At the heart of this site is a tryptophan, broad and flat, on the helical surface of an aldolase from Alphaproteobacteria. Around it lie apolar side chains, a tyrosine and several acidic residues, so a binder here must offer both greasy surface and positive charge. The binder is a nanobody, a single antibody domain that reaches its target mainly through three loops, CDR1 to CDR3. All the structures and all the verdicts on binding below were computed; none was measured.

Target, the aldolase: MPNKKLSTTHEVNHALMTELEFKAVARRNKLLGYWLGDMMGLDEAAAEDYAIQVVYSDLEEPGDEDVIRKVMADIGENNLDVSEENIRQELDHLIRVARGQIEDESQ
Binder, the starting design: QVQLVESGGGLVQAGASLRLSCAASGSSRNIVIIDMGWYRQAPGKQRELVAAIWRWTGTTNYADSVKGRFTISRDRAKNMVYLQMNSLKPEDTAVYYCNFELRSPGSSSESWGQGTQVTVSS

In silico complex, binder last:
Amino acid sequence: MPNKKLSTTHEVNHALMTELEFKAVARRNKLLGYWLGDMMGLDEAAAEDYAIQVVYSDLEEPGDEDVIRKVMADIGENNLDVSEENIRQELDHLIRVARGQIEDESQ
Amino acid sequence: QVQLVESGGGLVQAGASLRLSCAASGSSRNIVIIDMGWYRQAPGKQRELVAAIWRWTGTTNYADSVKGRFTISRDRAKNMVYLQMNSLKPEDTAVYYCNFELRSPGSSSESWGQGTQVTVSS
């Protein structure tokens, strides 16, 4: 049996621009918030609240620039050693994780 | 560098229970633990996933062969993961390894423990 963990990414058919993709983008943003919340030292409740803030930051305009703007401001305020390039790479990773999670849950 | 130490293995009779523990040390602000899990390897077989848990939410995944008998849990604050193994069978005999998946800005890695032997006699 191959080694597989919950964080293993599933490939998703990009022809599908539907409710599933909207859910996946929201999930990706929540995962980004958890990742940064850990670096900020937030406890479980505060990390959940922060992750929700990150999700809501992306709902106002197309694309990812709202969420990137928000997290880069938070990174600066918390003196984290995380660049915008790091965030763009993490978003690319986390969207694949999120798609897999949403796909598994839609069964 | 994150170092993992397993404990709780041993020799038991079929039907018995064991509880495995794994502790992480050496973590820092920029090293984020995201997945924690247990793998096992029996002689002559490939290492296989037993159970995994998402550190942030506690969402779990189990191998079919252990569902209903094994329970993975974690202590998020202490960076610990546990495996409660009930109704043990001789087929569960293996070396059990703890594994943490780590994400840092711009990189990812994983850490493995040295393993703990679980032997279940019939």

Residues are numbered sequentially along each chain. The tryptophan is the target's Trp35. In the starting model, binder Val32 (CDR1) and Pro105 (CDR3) rested against it, as did Trp56 (CDR2), which also hydrogen-bonded to target Asp38. Binder Arg55 (CDR2) and Arg76 (framework) formed salt bridges with Asp38, and binder Arg103 (CDR3) formed one with target Glu90. Each design below was made from the best design so far, at first the starting design.

When R103Y was introduced into the starting design, binding was predicted to weaken greatly. Arg103 had paired with target Glu90, lain against His93 and made a backbone hydrogen bond to Trp35. With tyrosine the model gave no trustworthy placement. Tyrosine has no positive charge to offer Glu90, which probably explains much of the loss. The starting design stayed the best.

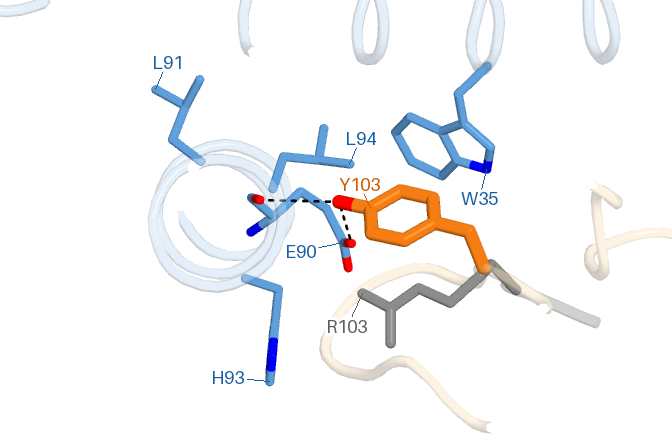
Close-up of R103Y, with the old side chain in gray, the new one in orange and the target's residues, among them Trp35, Glu90 and His93, in blue. Dashes in these pictures mark polar contacts in a single prediction; some don't hold up in repeat predictions, and the text doesn't count them.

What R29H did to predicted binding was weaken it. Arg29, in CDR1, had covered target Met39 and hydrogen-bonded to its backbone; His29 kept only a faint contact there. Binder Trp54 also lost its hold on target Leu31. The shorter histidine probably reaches Met39 less well. The swap was dropped.

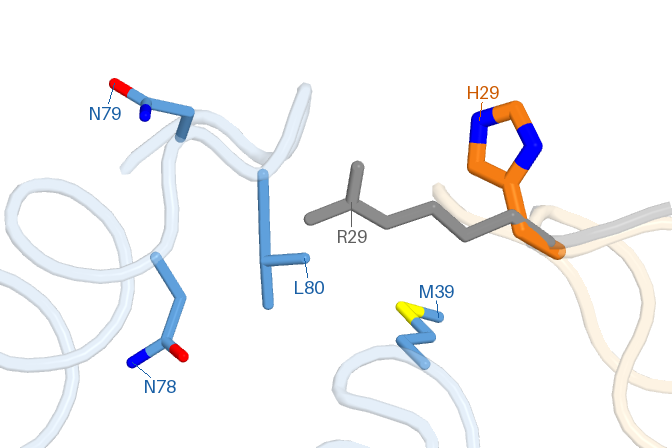
Close-up of R29H, with target residues Met39, Asn78, Asn79 and Leu80.

Following M36D, this binder was predicted to bind the target less tightly. Position 36, at the end of CDR1, had no steady contact with the target before or after, though the whole pose shifted. The contacts do not explain the result, and Met36 was kept.

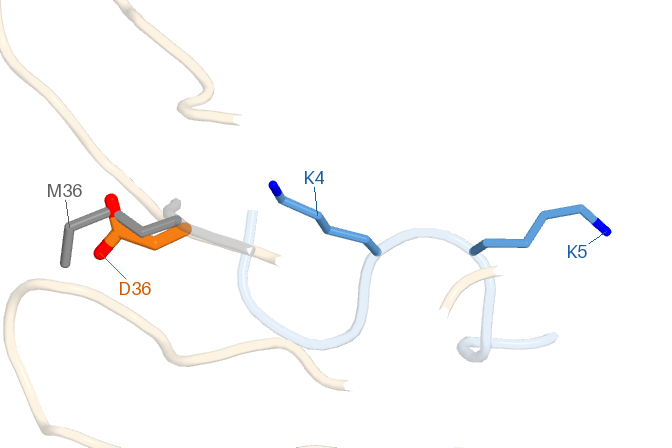
Close-up of M36D, with target residues Lys4 and Lys5.

When S104A was introduced into the starting design, predicted binding was left essentially unchanged. Ser104, in CDR3, only grazed target Trp35, and so did Ala104. Neighboring Pro105 lost its contact with target Val82, at no clear cost. A side chain so lightly engaged probably has little to lose. The starting design remained the reference.

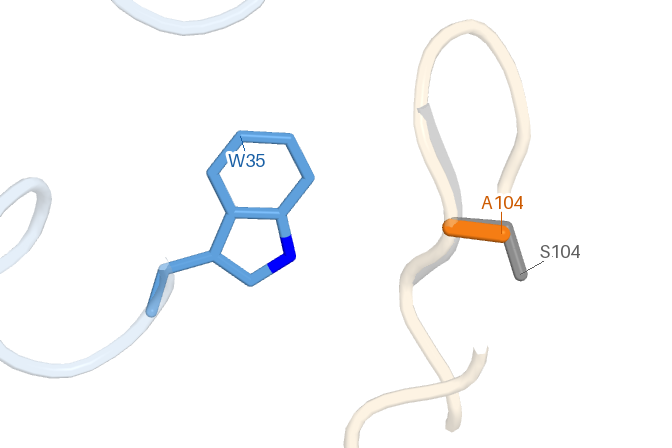
Close-up of S104A beside target Trp35.

What I34V/T57I/T59I did to predicted binding was strengthen it. Position 34, in CDR1, had no steady contact before or after. In CDR2, Thr57 had touched target Tyr34, whereas Ile57 lay along Arg27; residue 59, previously without a steady contact, now met Gln101. The pose shifted, Arg103 gained a hydrogen bond to target His93, and Trp54 lost Leu31. The larger apolar side chains may have helped, but the three swaps came together and cannot be credited singly. All three were carried forward in the new best design.

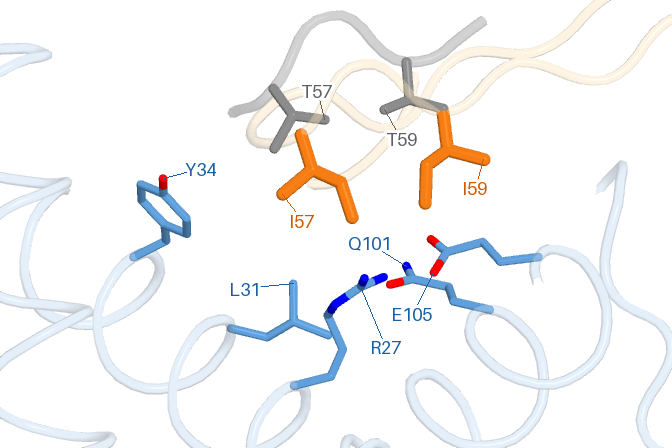
Close-up of T57I and T59I, with target residues Arg27, Leu31, Tyr34, Gln101 and Glu105.

Following A52R/W54F/P105D, this binder was predicted to bind the target far less tightly. Ala52 had no steady contact, Trp54 lay against target Val97, and Pro105 sat among Trp35, Met39, Val82 and Asn86. None of the three replacements could be placed with confidence. Aspartate would bring a charge into Pro105's largely apolar surroundings, a plausible source of trouble, but the swaps were not separated. None was kept.

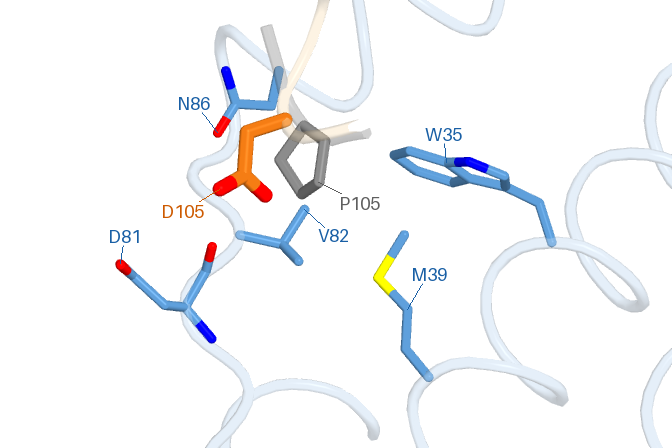
Close-up of P105D, laid onto the earlier design's pose, with target residues Trp35, Met39, Asp81, Val82 and Asn86.

When D35L was introduced into the best design so far, binding was predicted to improve. Residue 35, in CDR1, made no steady contact with the target as aspartate or as leucine, and no other contact was seen to change. The model therefore shows the gain without showing its cause. Leu35 was carried forward.

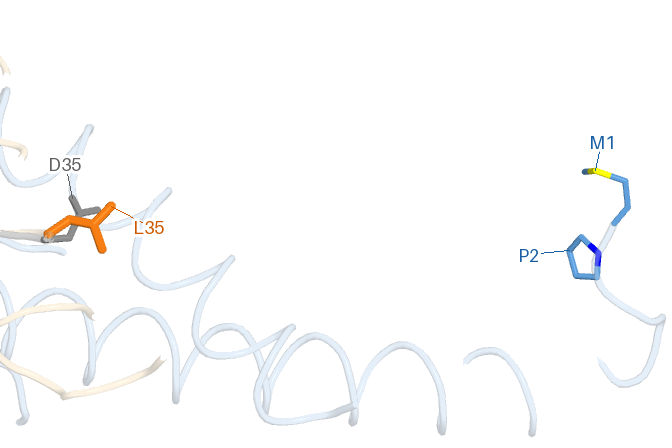
Close-up of D35L, with target residues Met1 and Pro2.

What I57D did to predicted binding was weaken it. Ile57 had by now settled against target Arg27, Leu31 and Tyr34; Asp57 brushed only Arg27, Leu31 and Gln101. Arg29 gained contact with target Gly41, while Arg76 lost a salt bridge with Glu44. A charged side chain is probably a poor match for Leu31 and Tyr34, even with Arg27 nearby. Ile57 stayed.

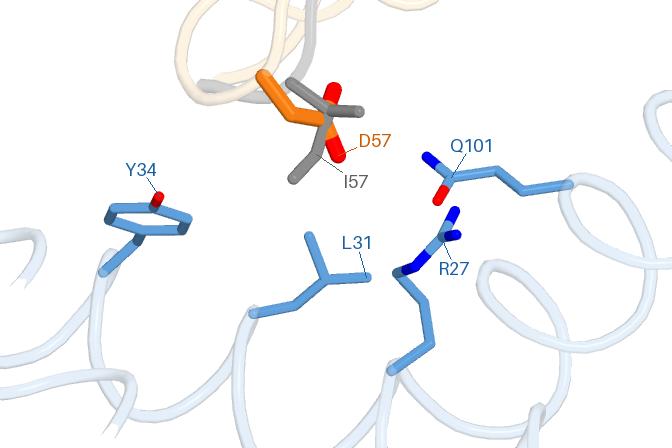
Close-up of I57D, with target residues Arg27, Leu31, Tyr34 and Gln101.

Following R55F, this binder was predicted to bind the target far less tightly. Arg55, in CDR2, had held target Asp38 through a salt bridge; with phenylalanine, the model was no longer sure of the arrangement. An uncharged ring cannot replace that ionic pairing, the likeliest reason for the drop. Arg55 was retained.

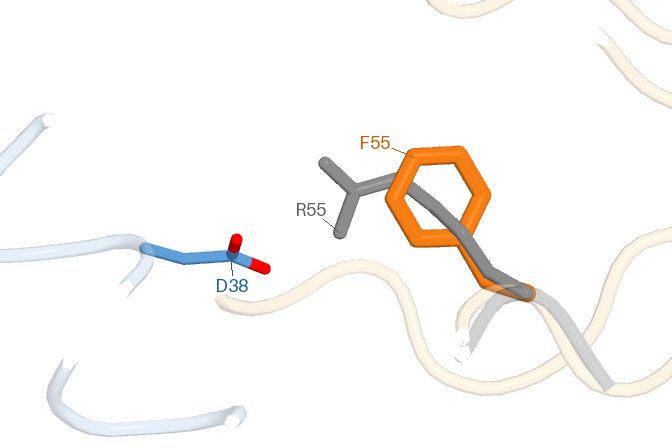
Close-up of R55F, laid onto the earlier design's pose, with target residue Asp38.

When W56Y/I57T/G58S was introduced into the best design so far, binding was predicted to weaken greatly. Tyr56 kept target Tyr34 and the hydrogen bond to Asp38 but gave up Leu31 and Trp35. Thr57 merely skimmed Arg27 and Gln101, and residue 58 had no steady contact either way. The loss of apolar contact may matter, though this design cannot say which swap did the harm. All were dropped.

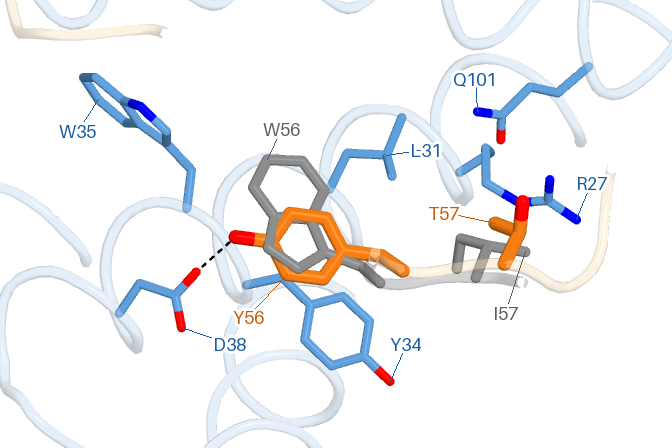
Close-up of W56Y and I57T, with target residues Arg27, Leu31, Tyr34, Trp35, Asp38 and Gln101.

What I57T did to predicted binding, taken alone, was weaken it. Thr57 made only light contact with target Leu31 and Gln101, where Ile57 had covered Arg27, Leu31 and Tyr34. Trp56 exchanged Trp35 for Ala47. Threonine's smaller, more polar side chain probably fills this spot less well. The drop was less severe than for the triple swap, so Tyr56, Ser58 or the combination presumably added to that loss. Ile57 stayed.

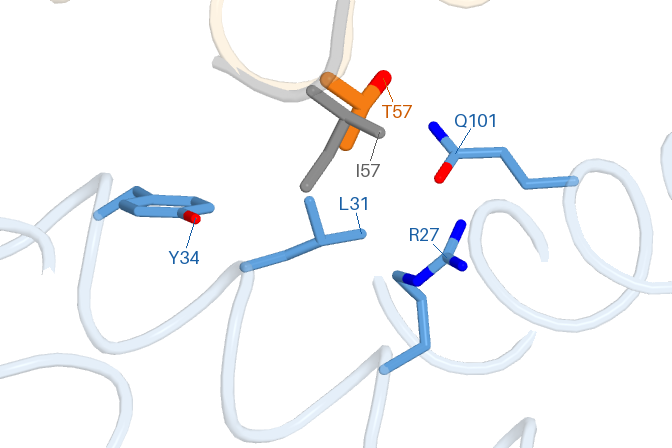
Close-up of I57T, with target residues Arg27, Leu31, Tyr34 and Gln101.

Following P105L, this binder was predicted to bind the target far less tightly. Leu105 still met target Trp35, Val82 and Asn86 but lost Met39. Val32 lost Met39 too, and Arg103 lost its backbone hydrogen bond to Trp35. Since leucine is also apolar, greasiness alone seems not to be enough here; proline's compact, rigid shape may matter. Pro105 was kept.

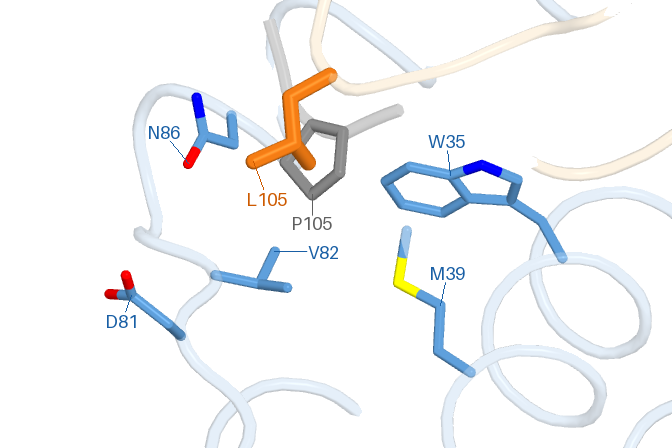
Close-up of P105L, with target residues Trp35, Met39, Asp81, Val82 and Asn86.

When W56G was introduced into the best design so far, binding was predicted to improve. This was despite the loss of Trp56's contacts with target Leu31, Tyr34 and Trp35 and its hydrogen bond to Asp38; Gly56 just grazed Tyr34. Elsewhere, Ile57 gained Lys30, while Arg76 exchanged Glu44 for a salt bridge with Asp38 and a hydrogen bond to the backbone of Leu42. Removing the bulky ring may have made room for these contacts. Gly56 was carried forward.

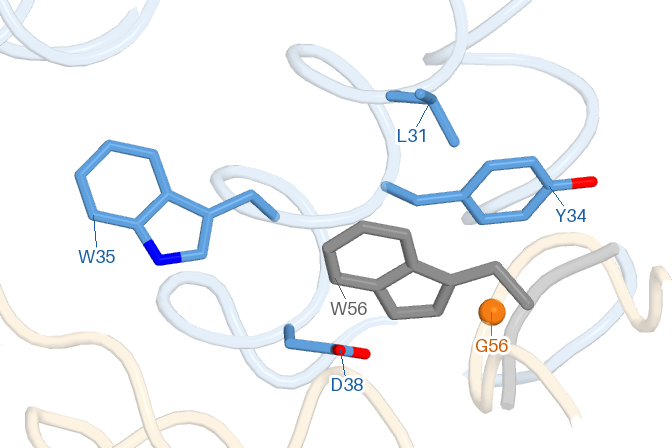
Close-up of W56G, with target residues Leu31, Tyr34, Trp35 and Asp38.

What G56Y/I59T/S104P did to predicted binding was weaken it greatly. Gly56, Ile59 and Ser104 had each made only light contacts: Gly56 with target Tyr34, Ile59 with Arg27, Gln101 and Glu105, and Ser104 with Trp35. None of their replacements could be placed reliably, and the combined swap leaves the cause open. The best design so far was unchanged.

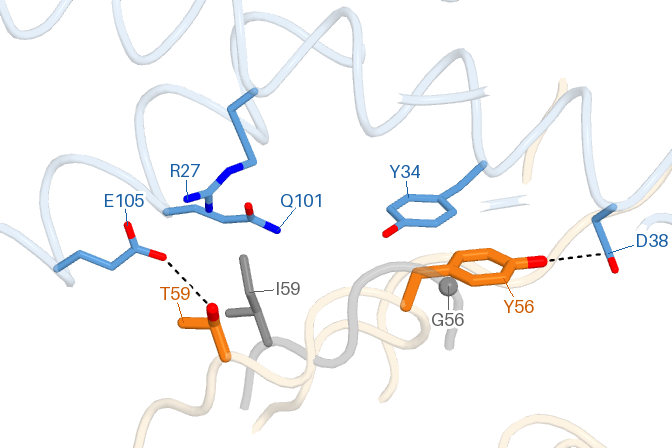
Close-up of G56Y and I59T, with target residues Arg27, Tyr34, Asp38, Gln101 and Glu105.

Following I59T, made alone, this binder was predicted to bind the target far less tightly. Thr59 touched the same target residues as Ile59, and just as lightly. The changes lay elsewhere: Ile57 lost Lys30, Arg76 lost its hydrogen bond to Leu42, and Arg103 lost its packing against Glu90. Isoleucine's extra apolar bulk may help to support the loop, though the direct contacts do not show it. Ile59 was kept.

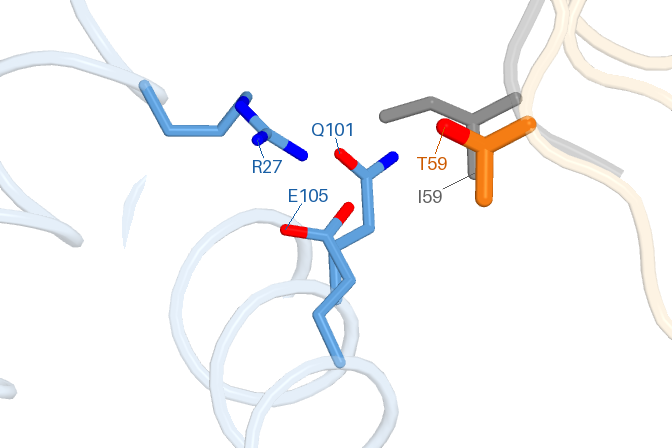
Close-up of I59T, with target residues Arg27, Gln101 and Glu105.

When I57T was introduced into this newer background, with Gly56 beside it, binding was predicted to weaken greatly. Thr57 held on to target Tyr34 but lost Arg27, Lys30 and Leu31. Arg76 again lost Leu42, and Arg103 its packing against Glu90. As before, threonine probably offers too little apolar surface. Ile57 stayed.

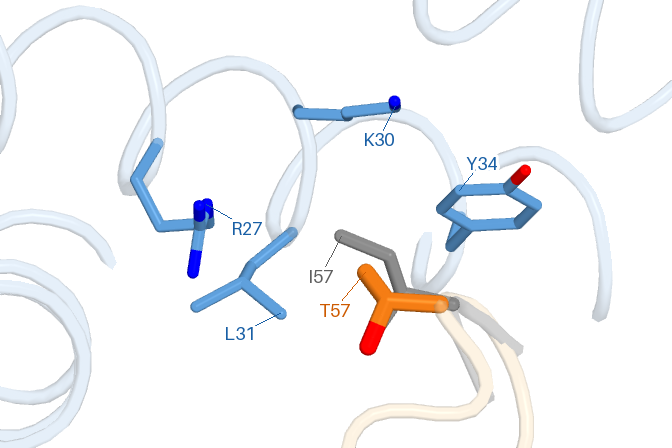
Close-up of I57T, with target residues Arg27, Lys30, Leu31 and Tyr34.

What P105N did to predicted binding was weaken it greatly. Pro105 had nestled among target Trp35, Met39, Val82 and Asn86; Asn105 had no dependable position in the model. A polar amide is probably a poor substitute against so apolar a group of neighbors. Pro105 was retained.

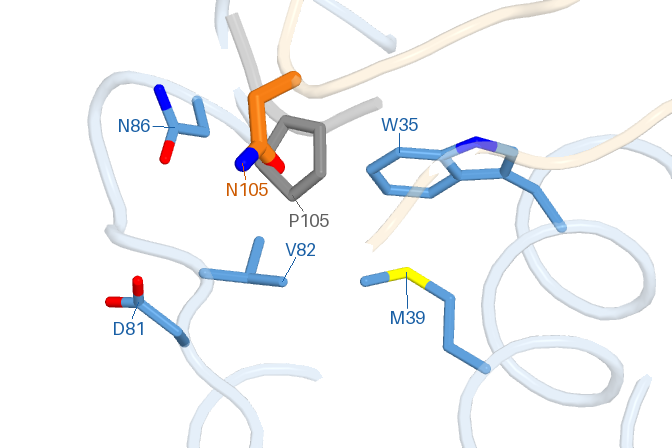
Close-up of P105N, with target residues Trp35, Met39, Asp81, Val82 and Asn86.

Following R29Y/W54I/P105N, this binder was predicted to bind the target far less tightly. Arg29 had lightly touched target Asp38 and Met39, and Trp54 had lain against Val97. No replacement was placed with confidence. P105N had already brought a large predicted loss by itself, so it may account for much of this one; the shares of Tyr29 and Ile54 remain unknown. None was adopted.

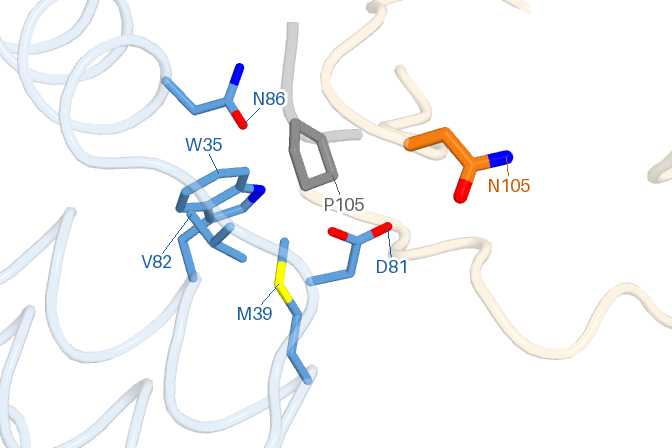
Close-up of P105N, laid onto the earlier design's pose, with target residues Trp35, Met39, Asp81, Val82 and Asn86.

The best design overall was therefore the one carrying I34V/D35L/W56G/T57I/T59I, predicted to bind far more tightly than the starting design.

Final design: QVQLVESGGGLVQAGASLRLSCAASGSSRNIVIVLMGWYRQAPGKQRELVAAIWRGIGITNYADSVKGRFTISRDRAKNMVYLQMNSLKPEDTAVYYCNFELRSPGSSSESWGQGTQVTVSS

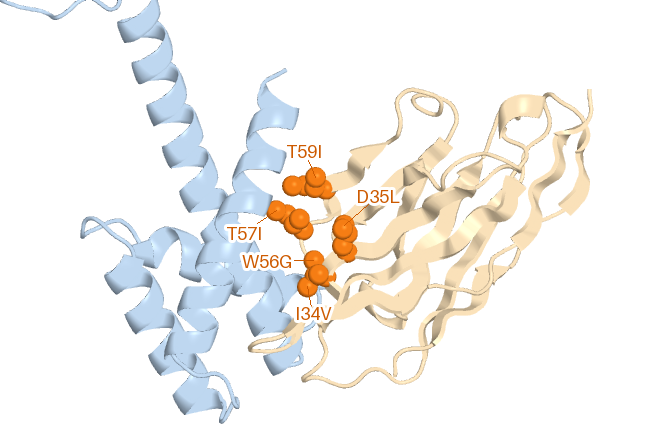
The whole final complex, with the target in pale blue, the binder in pale orange and the side chains that differ from the start as orange spheres.

What this target wants, as far as the predictions go, is positive charge at a few fixed points and well-fitted apolar surface between them. They favor arginine at binder position 55, facing target Asp38, and at 103, facing Glu90; the aromatic replacements tried there lost heavily. Arg76 also pairs with Asp38 in the final model, but was never varied. At 29, arginine was favored over histidine beside Met39.

Position 57 wants isoleucine, against target Arg27, Lys30, Leu31 and Tyr34; threonine and aspartate both fared worse. Position 59 also favors isoleucine over threonine, for reasons its light contacts leave unclear. Position 105 wants proline in the pocket formed by Trp35, Met39, Val82 and Asn86: leucine and asparagine each failed alone in the predictions, and aspartate failed in company. Val32 and Trp54 hold apolar contacts in the final model, but neither was tested alone.

At 56, glycine was favored over tryptophan, a reminder that more contact is not always better; tyrosine there appeared only in losing combinations, so its own effect is uncertain. Leucine at 35 was favored without a visible cause, aspartate at 36 was not, and 104 tolerated alanine. Above all, the predictions advise against removing the arginines at 55 and 103, making 57 polar or charged, or replacing Pro105.